The binder covers a surface of a DUF1499 domain-containing protein from Aquisalinus that is built around a helix bearing both charged and nonpolar side chains, with neighboring loops at its edges. The binder is a 121-residue nanobody, numbered sequentially along its chain rather than by an antibody convention. All structures here are computed, and every effect on binding is an estimate that no experiment has checked.

Target sequence: MIDFLTFTRPSRPNNYLACTEEHCPKAGCDLPAPVFDVPLAQLVEAWEALIAEQPRLEETARSSDGWQREYVQRTRFLHLPDTITVRFVAGEEGGLPATRVLLHSQARYGYYDFGVNKQRVLGWLADLERRLPLK

Starting nanobody sequence: QVQLVESGGGLVQAGGSLRLSCAASGFTSNIVVMWWYRQAPGKEREWVAAIFVRSGSTWYADSVKGRFTISRDNAKNTVYLQMNSLKPEDTAVYYCNVDVRVSRFGLKEYWGQGTQVTVSA

Computed backbone of the complex, before any changes:
């Protein structure tokens, strides 16, 4: 499973990373890791509902604290593996509980991913947002 | 199909302000995220700001945070980029980009043709 603090990204255009300079000091981020204005447990519940709807997806690892998880999603026809890693970081916004989501998606094989990893990260973050109260 | 038309680019002095607009037309009901990107001469295209259409949540690149504001007019399917305290290093072609949900699990990306912003010292 990725260690975000030491992680360096592949040079190929076949991955997408939502993180921060603090959490990924050795990797360039494609998107700042979003913060959701809900407690960690509520965000994780919404995440698990989102994950349960995803096709051809299995959880392959989980950290001992349970807040970092790894998944593999396989493509429909060739069954090629993409590896996804999420980390939930508890925090506060204006004195209220908030949760930051670190998210990386990478094709295992091939040089180009044709935007699949970007699409997954953005699509999953949008779906996560839909499962939470509007601000 | 989604078509994107940027406007509002131009020449401005350092420290000045400029407002870019991007009008989306076509099948716009499924737009999930709207973006501003920029590309300076000899450099790779980079994202600048994004807004999620449903929530209005916004994100900014560190280089523009506090100076640029992305916003959206829900009624017009138009996204704006308010650029304040402009610097010569902000000189670039600015591109509008949208991600549109085309299936239960898929997004498709559409690009505008870009608008030039030039910031003089």
């Amino acid at each position: 499973m990725i260690d975000f603090l030491t992680f360096t990204r592949p040079s190929r255009p076949n991955n997408y990373l939502a993180c921060t300079e603090e959490h990924c000091p050795k990797a360039g981020c494609d998107l700042p890791a979003p913060v959701f204005d809900v407690p960690l447990a509520q965000l994780v519940e919404a995440w698990e509902a989102l994950i349960a709807e995803q096709p051809r997806l299995e959880e392959t690892a989980r950290s001992s604290d349970g807040w970092q998880r790894e998944y593999v999603q396989r493509t429909r026809f060739l069954h090629l593996p993409d590896t996804i890693t999420v980390r939930f970081v508890a925090g506060e916004e204006g004195g209220l509980p908030a949760t930051r989501v670190l998210l990386h998606s990478q094709a295992r094989y091939g040089y180009y991913d044709f935007g699949v990893n970007k699409q997954r990260v953005l699509g999953w973050l949008a779906d996560l947002e839909r499962r939470l109260p509007l601000k | 199909q989604v078509q994107l038309v940027e406007s509002g680019g131009g020449l401005v002095q350092a420290g000045g302000s400029l407002r870019l607009s991007c009008a989306a037309s076509g099948f716009t009901s499924n737009i999930v995220v709207m973006w501003w990107y920029r590309q300076a001469p000899g450099k790779e295209r980079e994202w600048v700001a994004a807004i999620f259409v449903r929530s209005g949540s916004t994100w900014y690149a560190d280089s523009v945070k506090g100076r640029f504001t992305i916003s959206r007019d829900n009624a017009k399917n138009t996204v704006y980029l308010q650029m304040n305290s402009l610097k010569p290093e902000d000189t670039a072609v600015y591109y509008c980009n949208v991600d549109v949900r085309v299936s239960r699990f898929g997004l498709k990306e559409y690009w505008g043709q870009g608008t030039q912003v030039t910031v003089s010292a």

The target helix presents Lys118, Gln119, Leu122, Asp127, Glu129 and Arg130. Target Leu31 to Pro34, Glu53 to Pro55 and Leu134 complete the site. Each candidate is made from the working design, the best one so far, and is compared with it. Mutations always refer to the nanobody.

The first candidate carries Arg54Gly in CDR2. Arg54 hydrogen-bonds to the backbone of target Glu129 and lies against target Arg130 and Leu134. Predicted binding is essentially unchanged, and the working design stays as it is. Glycine makes no lasting contact, so the lost interactions may be offset by relief of the repulsion between the two arginines.

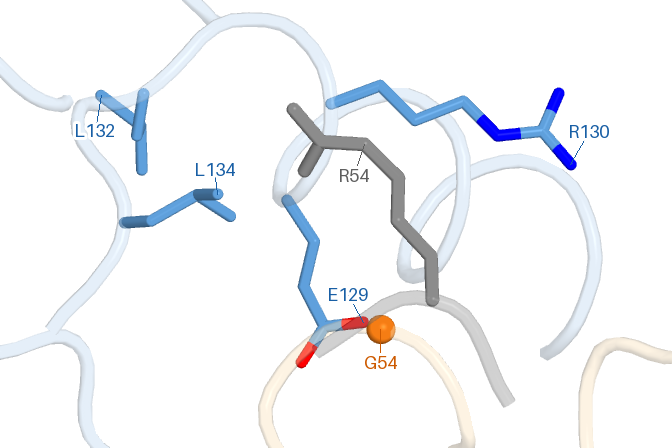
Arg54Gly near target Glu129, Arg130 and Leu134, with the old side chain in gray, the new one in orange and target residues in blue. Here and below, any dashes link polar atoms that lie close in one sampled model; only those that persist from model to model count as bonds in the text.

Phe105Pro alters CDR3 where the phenyl ring rests on target Gln54 and Pro55. This candidate is expected to be a weaker binder and is set aside. It cannot be placed reliably on the target. Proline both removes the aromatic surface and restricts the backbone, and either could be responsible.

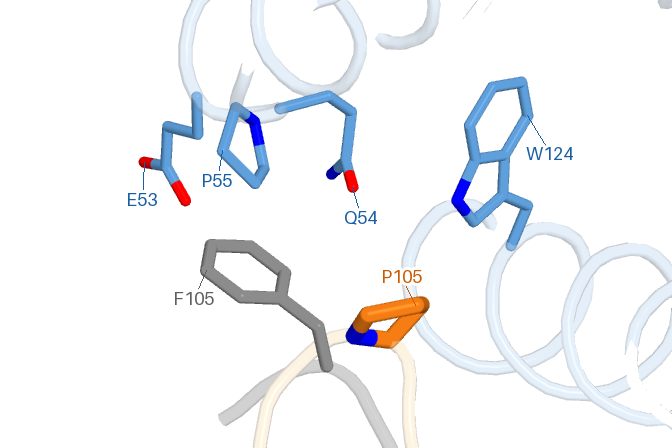
Phe105Pro beside target Glu53, Gln54, Pro55 and Trp124.

In CDR2, Ser55 sits against target Glu129 and hydrogen-bonds to it. Ser55Thr is predicted to destabilize the complex severely, and no dependable binding orientation emerges. Threonine retains the hydroxyl, which suggests that its branched shape is hard to accommodate here.

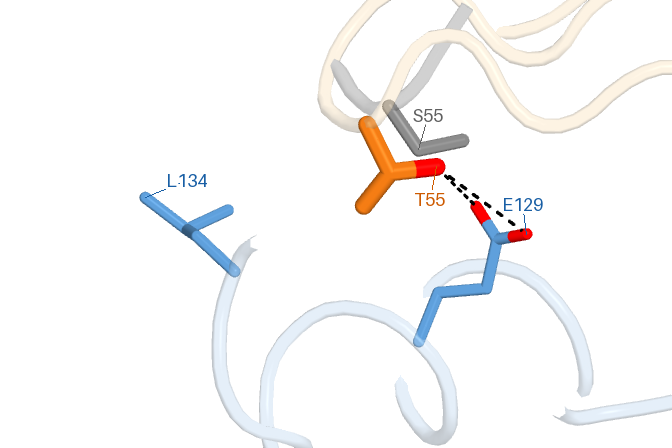
Ser55Thr with target Glu129 and Leu134.

The next candidate combines Arg54Gly, Ser57Arg and Asp99Asn. Arg54 has the contacts described above, Ser57 hydrogen-bonds to target Glu129, and Asp99 in CDR3 only grazes target Lys118 and Leu122. Predicted binding is improved, and all three mutations enter the working design. Arg57 forms a salt bridge with target Glu129 and a hydrogen bond to the backbone of target Val35. Asn99 and nanobody Phe52 now lie against target Leu122, while Gly54 stays out of contact. The new charge pair and the removal of a charge beside the leucine are both plausible benefits, but their shares cannot be separated.

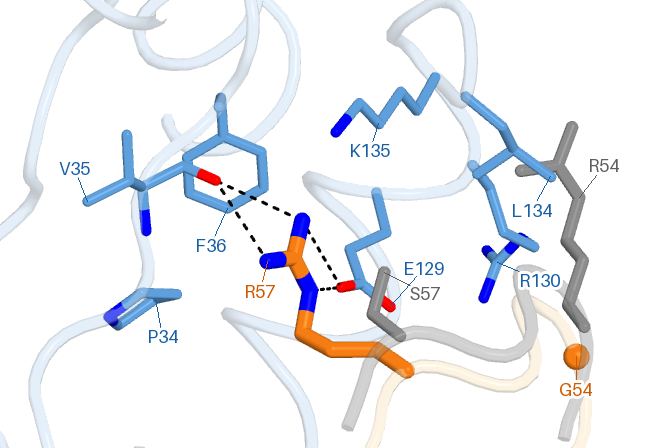
Ser57Arg and Arg54Gly near target Pro34, Val35, Glu129, Arg130 and Leu134.

Leu107Ser replaces a CDR3 side chain that lies across target Gln119 and Leu122. The mutation is predicted to be very harmful, and the modeled complex has no trustworthy arrangement. A small polar residue probably leaves this stretch of helix without the nonpolar cover that leucine provides.

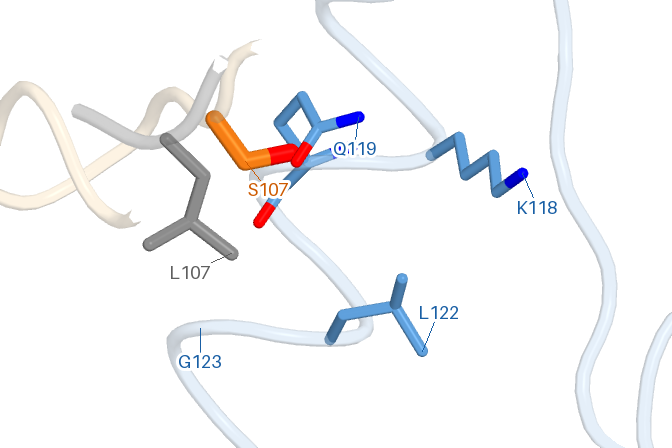
Leu107Ser laid onto the earlier design's pose, with target Lys118, Gln119, Leu122 and Gly123.

Val100Ala shortens a CDR3 residue that has no persistent contact with the target. The candidate is expected to be a much stronger binder and becomes the working design. Ala100 makes no steady contact either, so the gain has no direct explanation at the interface. The smaller side chain may let CDR3 adopt a more suitable shape.

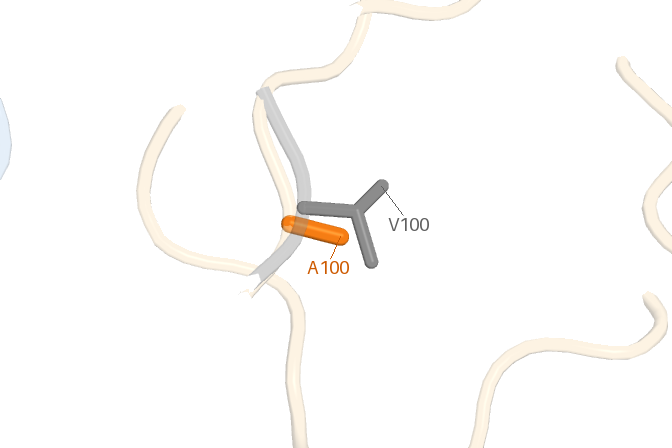
Val100Ala, with no target residue close enough to be drawn.

Ser55His places a ring where the serine hydroxyl bonds to target Glu129. Predicted binding is reduced, so serine stays. His55 touches target Glu129 and Leu134 but lacks the hydrogen bond. Nanobody Phe52 loses contact with target Ala126 and nanobody Arg57 no longer lies against Glu129, although CDR3 gains some contact with the helix. Together with the threonine result, this suggests a position suited to a small, unbranched hydrogen-bond donor.

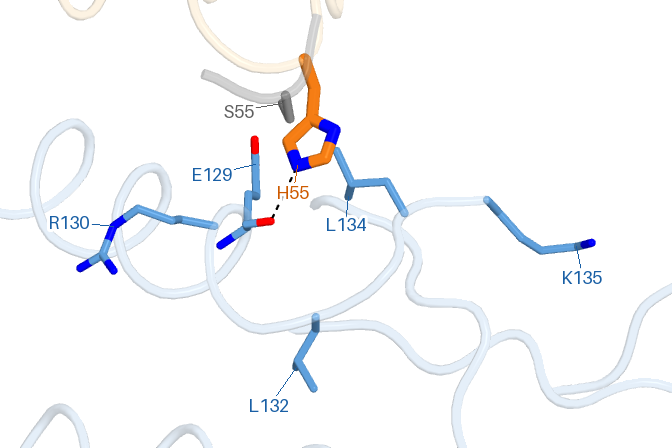
Ser55His among target Glu129, Arg130, Leu132 and Leu134.

Nanobody Trp35, in CDR1, rests on target Lys118 and Leu122 in the working design. With Trp35Met, predicted binding is sharply reduced. Methionine merely brushes target Leu31 and Leu122, and the hydrogen bond from nanobody Tyr37 to target Lys118 disappears. New contacts elsewhere, including a salt bridge from Arg57 to target Asp37, do not compensate. A flexible chain apparently cannot fill the space of the broad indole ring.

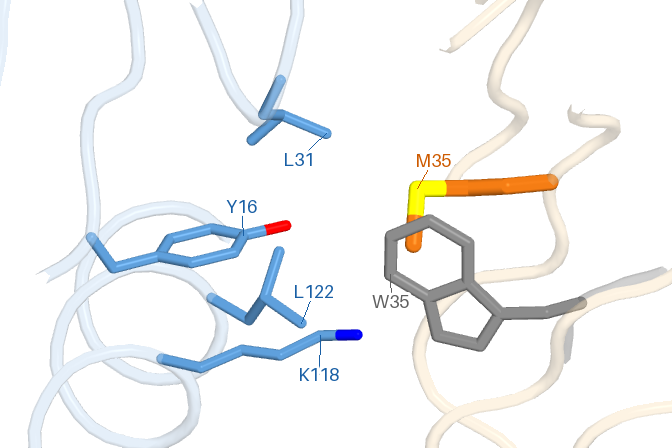
Trp35Met with target Tyr16, Leu31, Lys118 and Leu122.

Arg101Val removes a CDR3 charge that pairs with target Asp127 but also lies near the like charge of target Arg130. The resulting candidate is expected to be a far weaker binder, and its position on the target is uncertain. The salt bridge, which valine cannot form, seems to outweigh any repulsion.

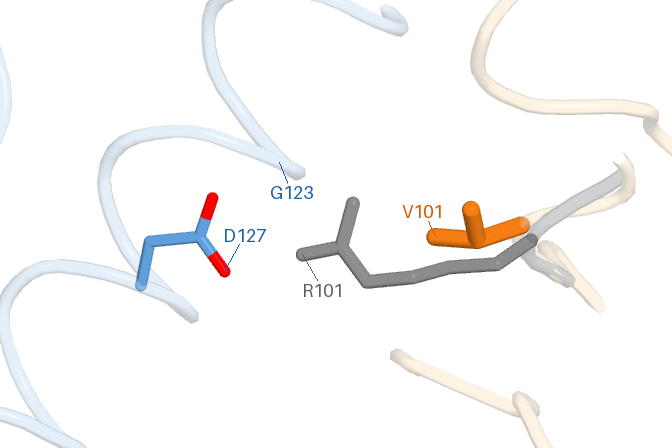
Arg101Val laid onto the earlier design's pose, with target Gly123 and Asp127.

Ser29Asp introduces a negative charge at a CDR1 position with no steady target contact. The mutation is predicted to be helpful and is carried forward. Asp29 also stays clear of the target, and the only noted difference is that Arg57 lies less closely against target Glu129 while keeping its salt bridge. These contacts do not explain the improvement.

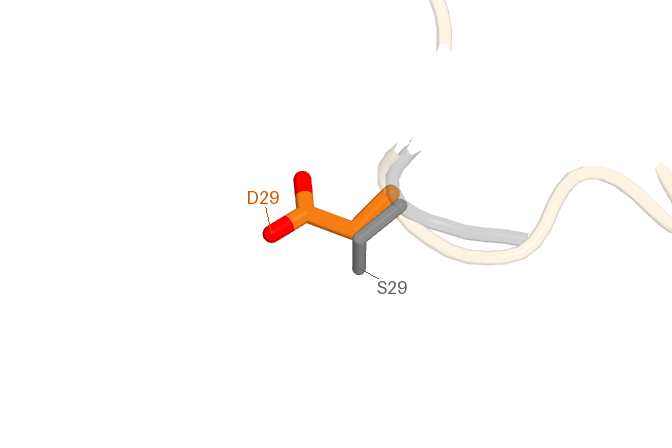
Ser29Asp, with no target residue near enough to appear.

Trp35Gln, Arg104Asn and Phe105Trp are introduced together. In the working design, Trp35 covers target Lys118 and Leu122, Arg104 only skims target Glu53, and Phe105 rests on target Glu53, Gln54 and Pro55. The combination is predicted to destabilize the complex greatly, and no reliable structure of it results. Loss of Trp35 is a reasonable suspect given the methionine result, but the CDR3 mutations may contribute.

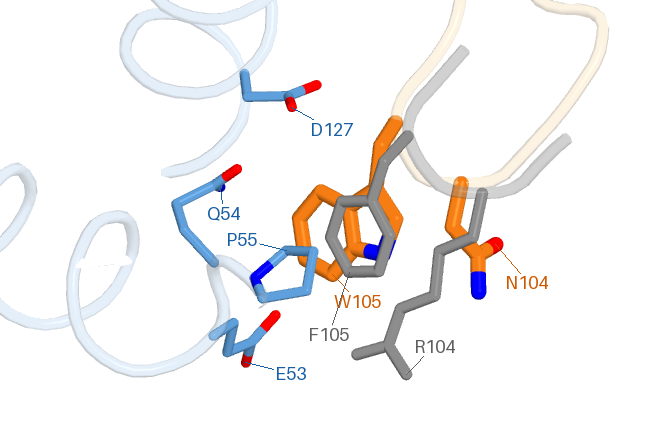
Phe105Trp and Arg104Asn near target Glu53, Gln54, Pro55 and Asp127.

Trp35Val, on its own, puts a short branched side chain in place of the ring on target Lys118 and Leu122. It is predicted to be highly harmful. The valine makes no lasting target contact, and the nanobody shifts. Nanobody Val33 leaves target Leu122, Tyr37 loses its bond to target Lys118, and Phe52 leaves target Leu31. Nonpolar character alone appears insufficient, and the bulk of tryptophan may help position its neighbors.

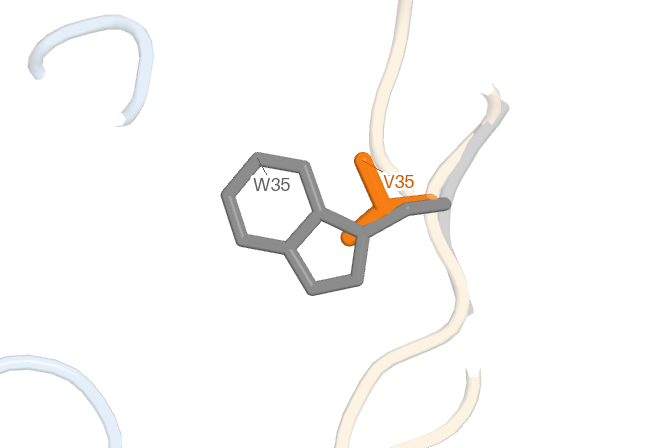
Trp35Val, with the old binder laid onto the new pose and no target residue close enough to be drawn.

Another candidate joins Asp29Phe, Gly54Arg and Gly106Asp, at positions that make no steady contact with the target. Predicted binding is greatly reduced. The restored Arg54 forms a salt bridge with target Glu129, bonds to the backbones of target Glu129 and Leu132, and touches target Arg130 and Leu134. Phe29 stays out of contact, and Asp106 just reaches target Gln119. The nanobody moves, gaining contact with target Leu31 and Pro32 but losing the hold of Trp35 and Tyr37 on target Lys118 and of Val33 on target Leu122. That trade may explain the loss, although no single mutation can be blamed.

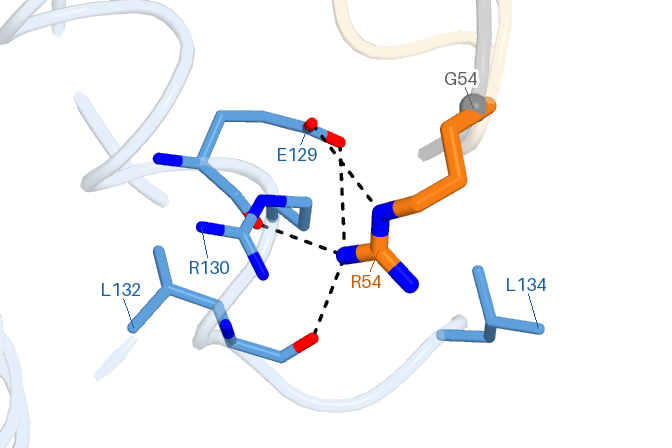
Gly54Arg near target Glu129, Arg130, Leu132 and Leu134, with the old binder laid onto the new pose.

Arg57Leu replaces a side chain that now pairs with target Glu129, hydrogen-bonds to the backbone of target Pro32, and lies along target Pro34 and Leu134. A much weaker binder is expected. Leucine keeps only the Pro34 contact, and nanobody Trp59 loses touch with target Leu122, despite small additions from Ser55 and Asn99. The reach and charged tip of arginine probably matter because they link the target's helix to its adjacent loop.

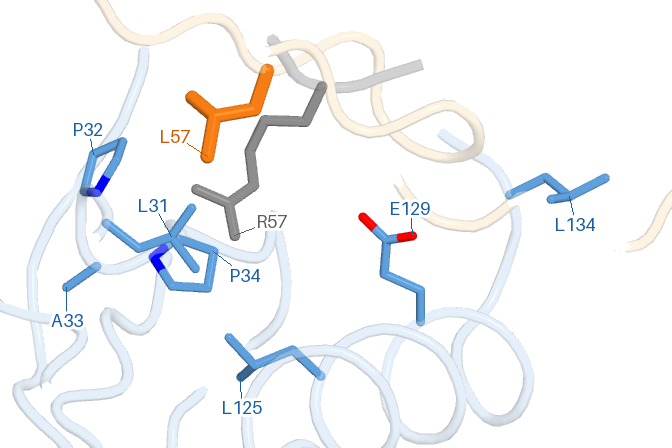
Arg57Leu with target Pro32, Pro34, Glu129 and Leu134.

Val33Ser, Gly54Arg and Arg104Gly make up the next candidate. Val33 in CDR1 touches target Leu122, Gly54 has no steady partner, and Arg104 lightly contacts target Glu53. Together they are predicted to destabilize the complex strongly. Ser33 and Gly104 make no lasting contacts, while Arg54 again engages target Glu129, Arg130, Leu132 and Leu134. The nanobody shifts, and Trp35 and Tyr37 both lose target Lys118. Since both candidates that restore Arg54 move, it may compete with Arg57 for Glu129, but the accompanying mutations leave this unproven.

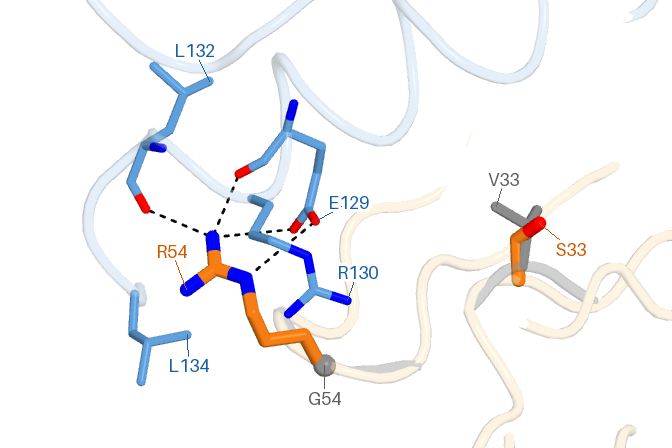
Gly54Arg and Val33Ser, with the old binder laid onto the new pose and target Glu129, Arg130, Leu132 and Leu134 drawn.

Phe52Trp enlarges a CDR2 ring that touches target Leu31, Leu122, Ala126 and Glu129. Predicted binding is reduced by a wide margin. Trp52 contacts target Leu122, Leu125 and Ala126 but no longer Leu31 or Glu129. Nanobody Leu107 gains contact with the helix, yet Arg57 loses target Pro32, Pro34 and Leu134. The larger ring seems to disturb the fit of the neighboring arginine.

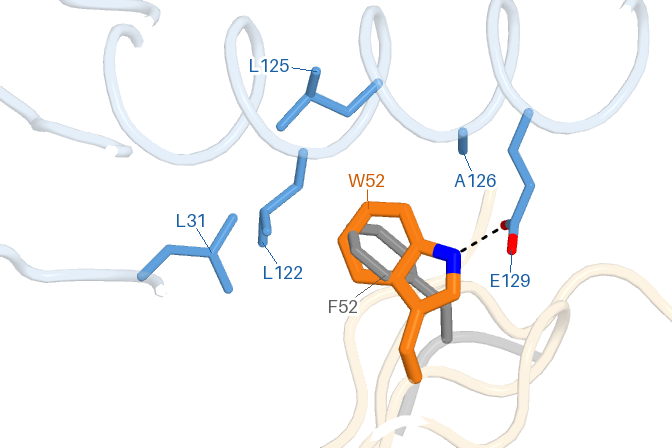
Phe52Trp among target Leu31, Leu122, Leu125, Ala126 and Glu129.

Arg57Pro substitutes a compact, rigid residue for the arginine that spans target Pro32, Pro34, Glu129 and Leu134. This mutation is predicted to be very harmful. Proline hardly reaches Glu129, nanobody Phe52 loses that same residue, and Trp59 leaves target Leu122. As with leucine, a new backbone hydrogen bond between Ser55 and target Glu129 appears too little to replace the salt bridge and loop contacts.

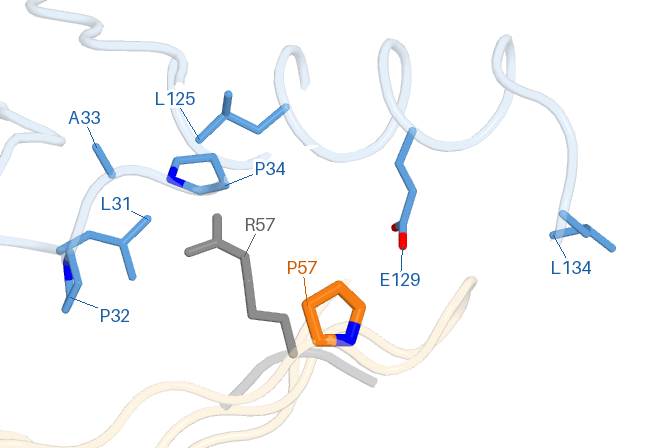
Arg57Pro with target Pro32, Pro34, Glu129 and Leu134.

The best design overall carries Ser29Asp, Arg54Gly, Ser57Arg, Asp99Asn and Val100Ala. It is expected to be a much stronger binder than the starting nanobody, and its interface is modeled with confidence.

Final nanobody sequence: QVQLVESGGGLVQAGGSLRLSCAASGFTDNIVVMWWYRQAPGKEREWVAAIFVGSGRTWYADSVKGRFTISRDNAKNTVYLQMNSLKPEDTAVYYCNVNARVSRFGLKEYWGQGTQVTVSA

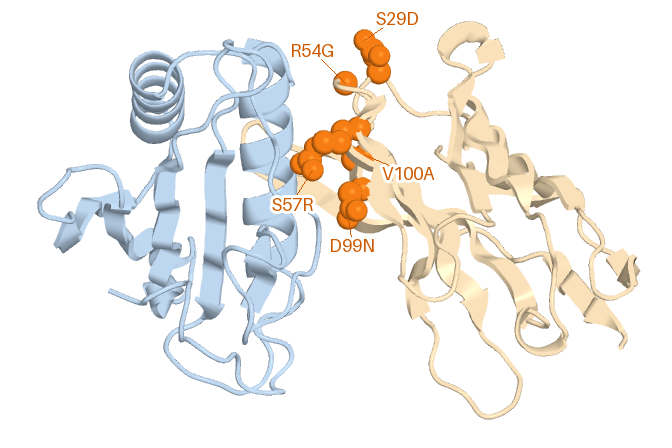
The whole final complex, with the target in pale blue, the binder in pale orange and side chains that differ from the start as orange spheres.

The predictions favor a binder that surrounds target Leu122 with closely fitted nonpolar side chains. Nanobody Val33, Trp35, Phe52 and Trp59 provide these, with Phe52 and Trp59 also reaching target Leu31. Size appears specific, with tryptophan preferred at position 35 and phenylalanine at 52. In CDR3, the models favor Leu107 against target Gln119 and the Phe105 ring on target Glu53 to Pro55.

Around this center, the favored designs complement the charges of the helix. Arg101 pairs with target Asp127, and Arg57 pairs with target Glu129 while reaching the Pro32 to Pro34 loop. A small Ser55 donates a hydrogen bond to that same glutamate. Nanobody Tyr37 and Glu109 meet target Lys118, although neither was varied. Away from direct contact, Ala100 and Asp29 are favored for reasons the interface does not reveal.

The predictions argue against shrinking residues 35 or 107, enlarging 52 or 55, placing proline at 105, or giving up the arginines at 57 and 101. They also caution against combinations that gain contacts near target Leu134 while loosening the modeled hold on target Lys118 and Leu122.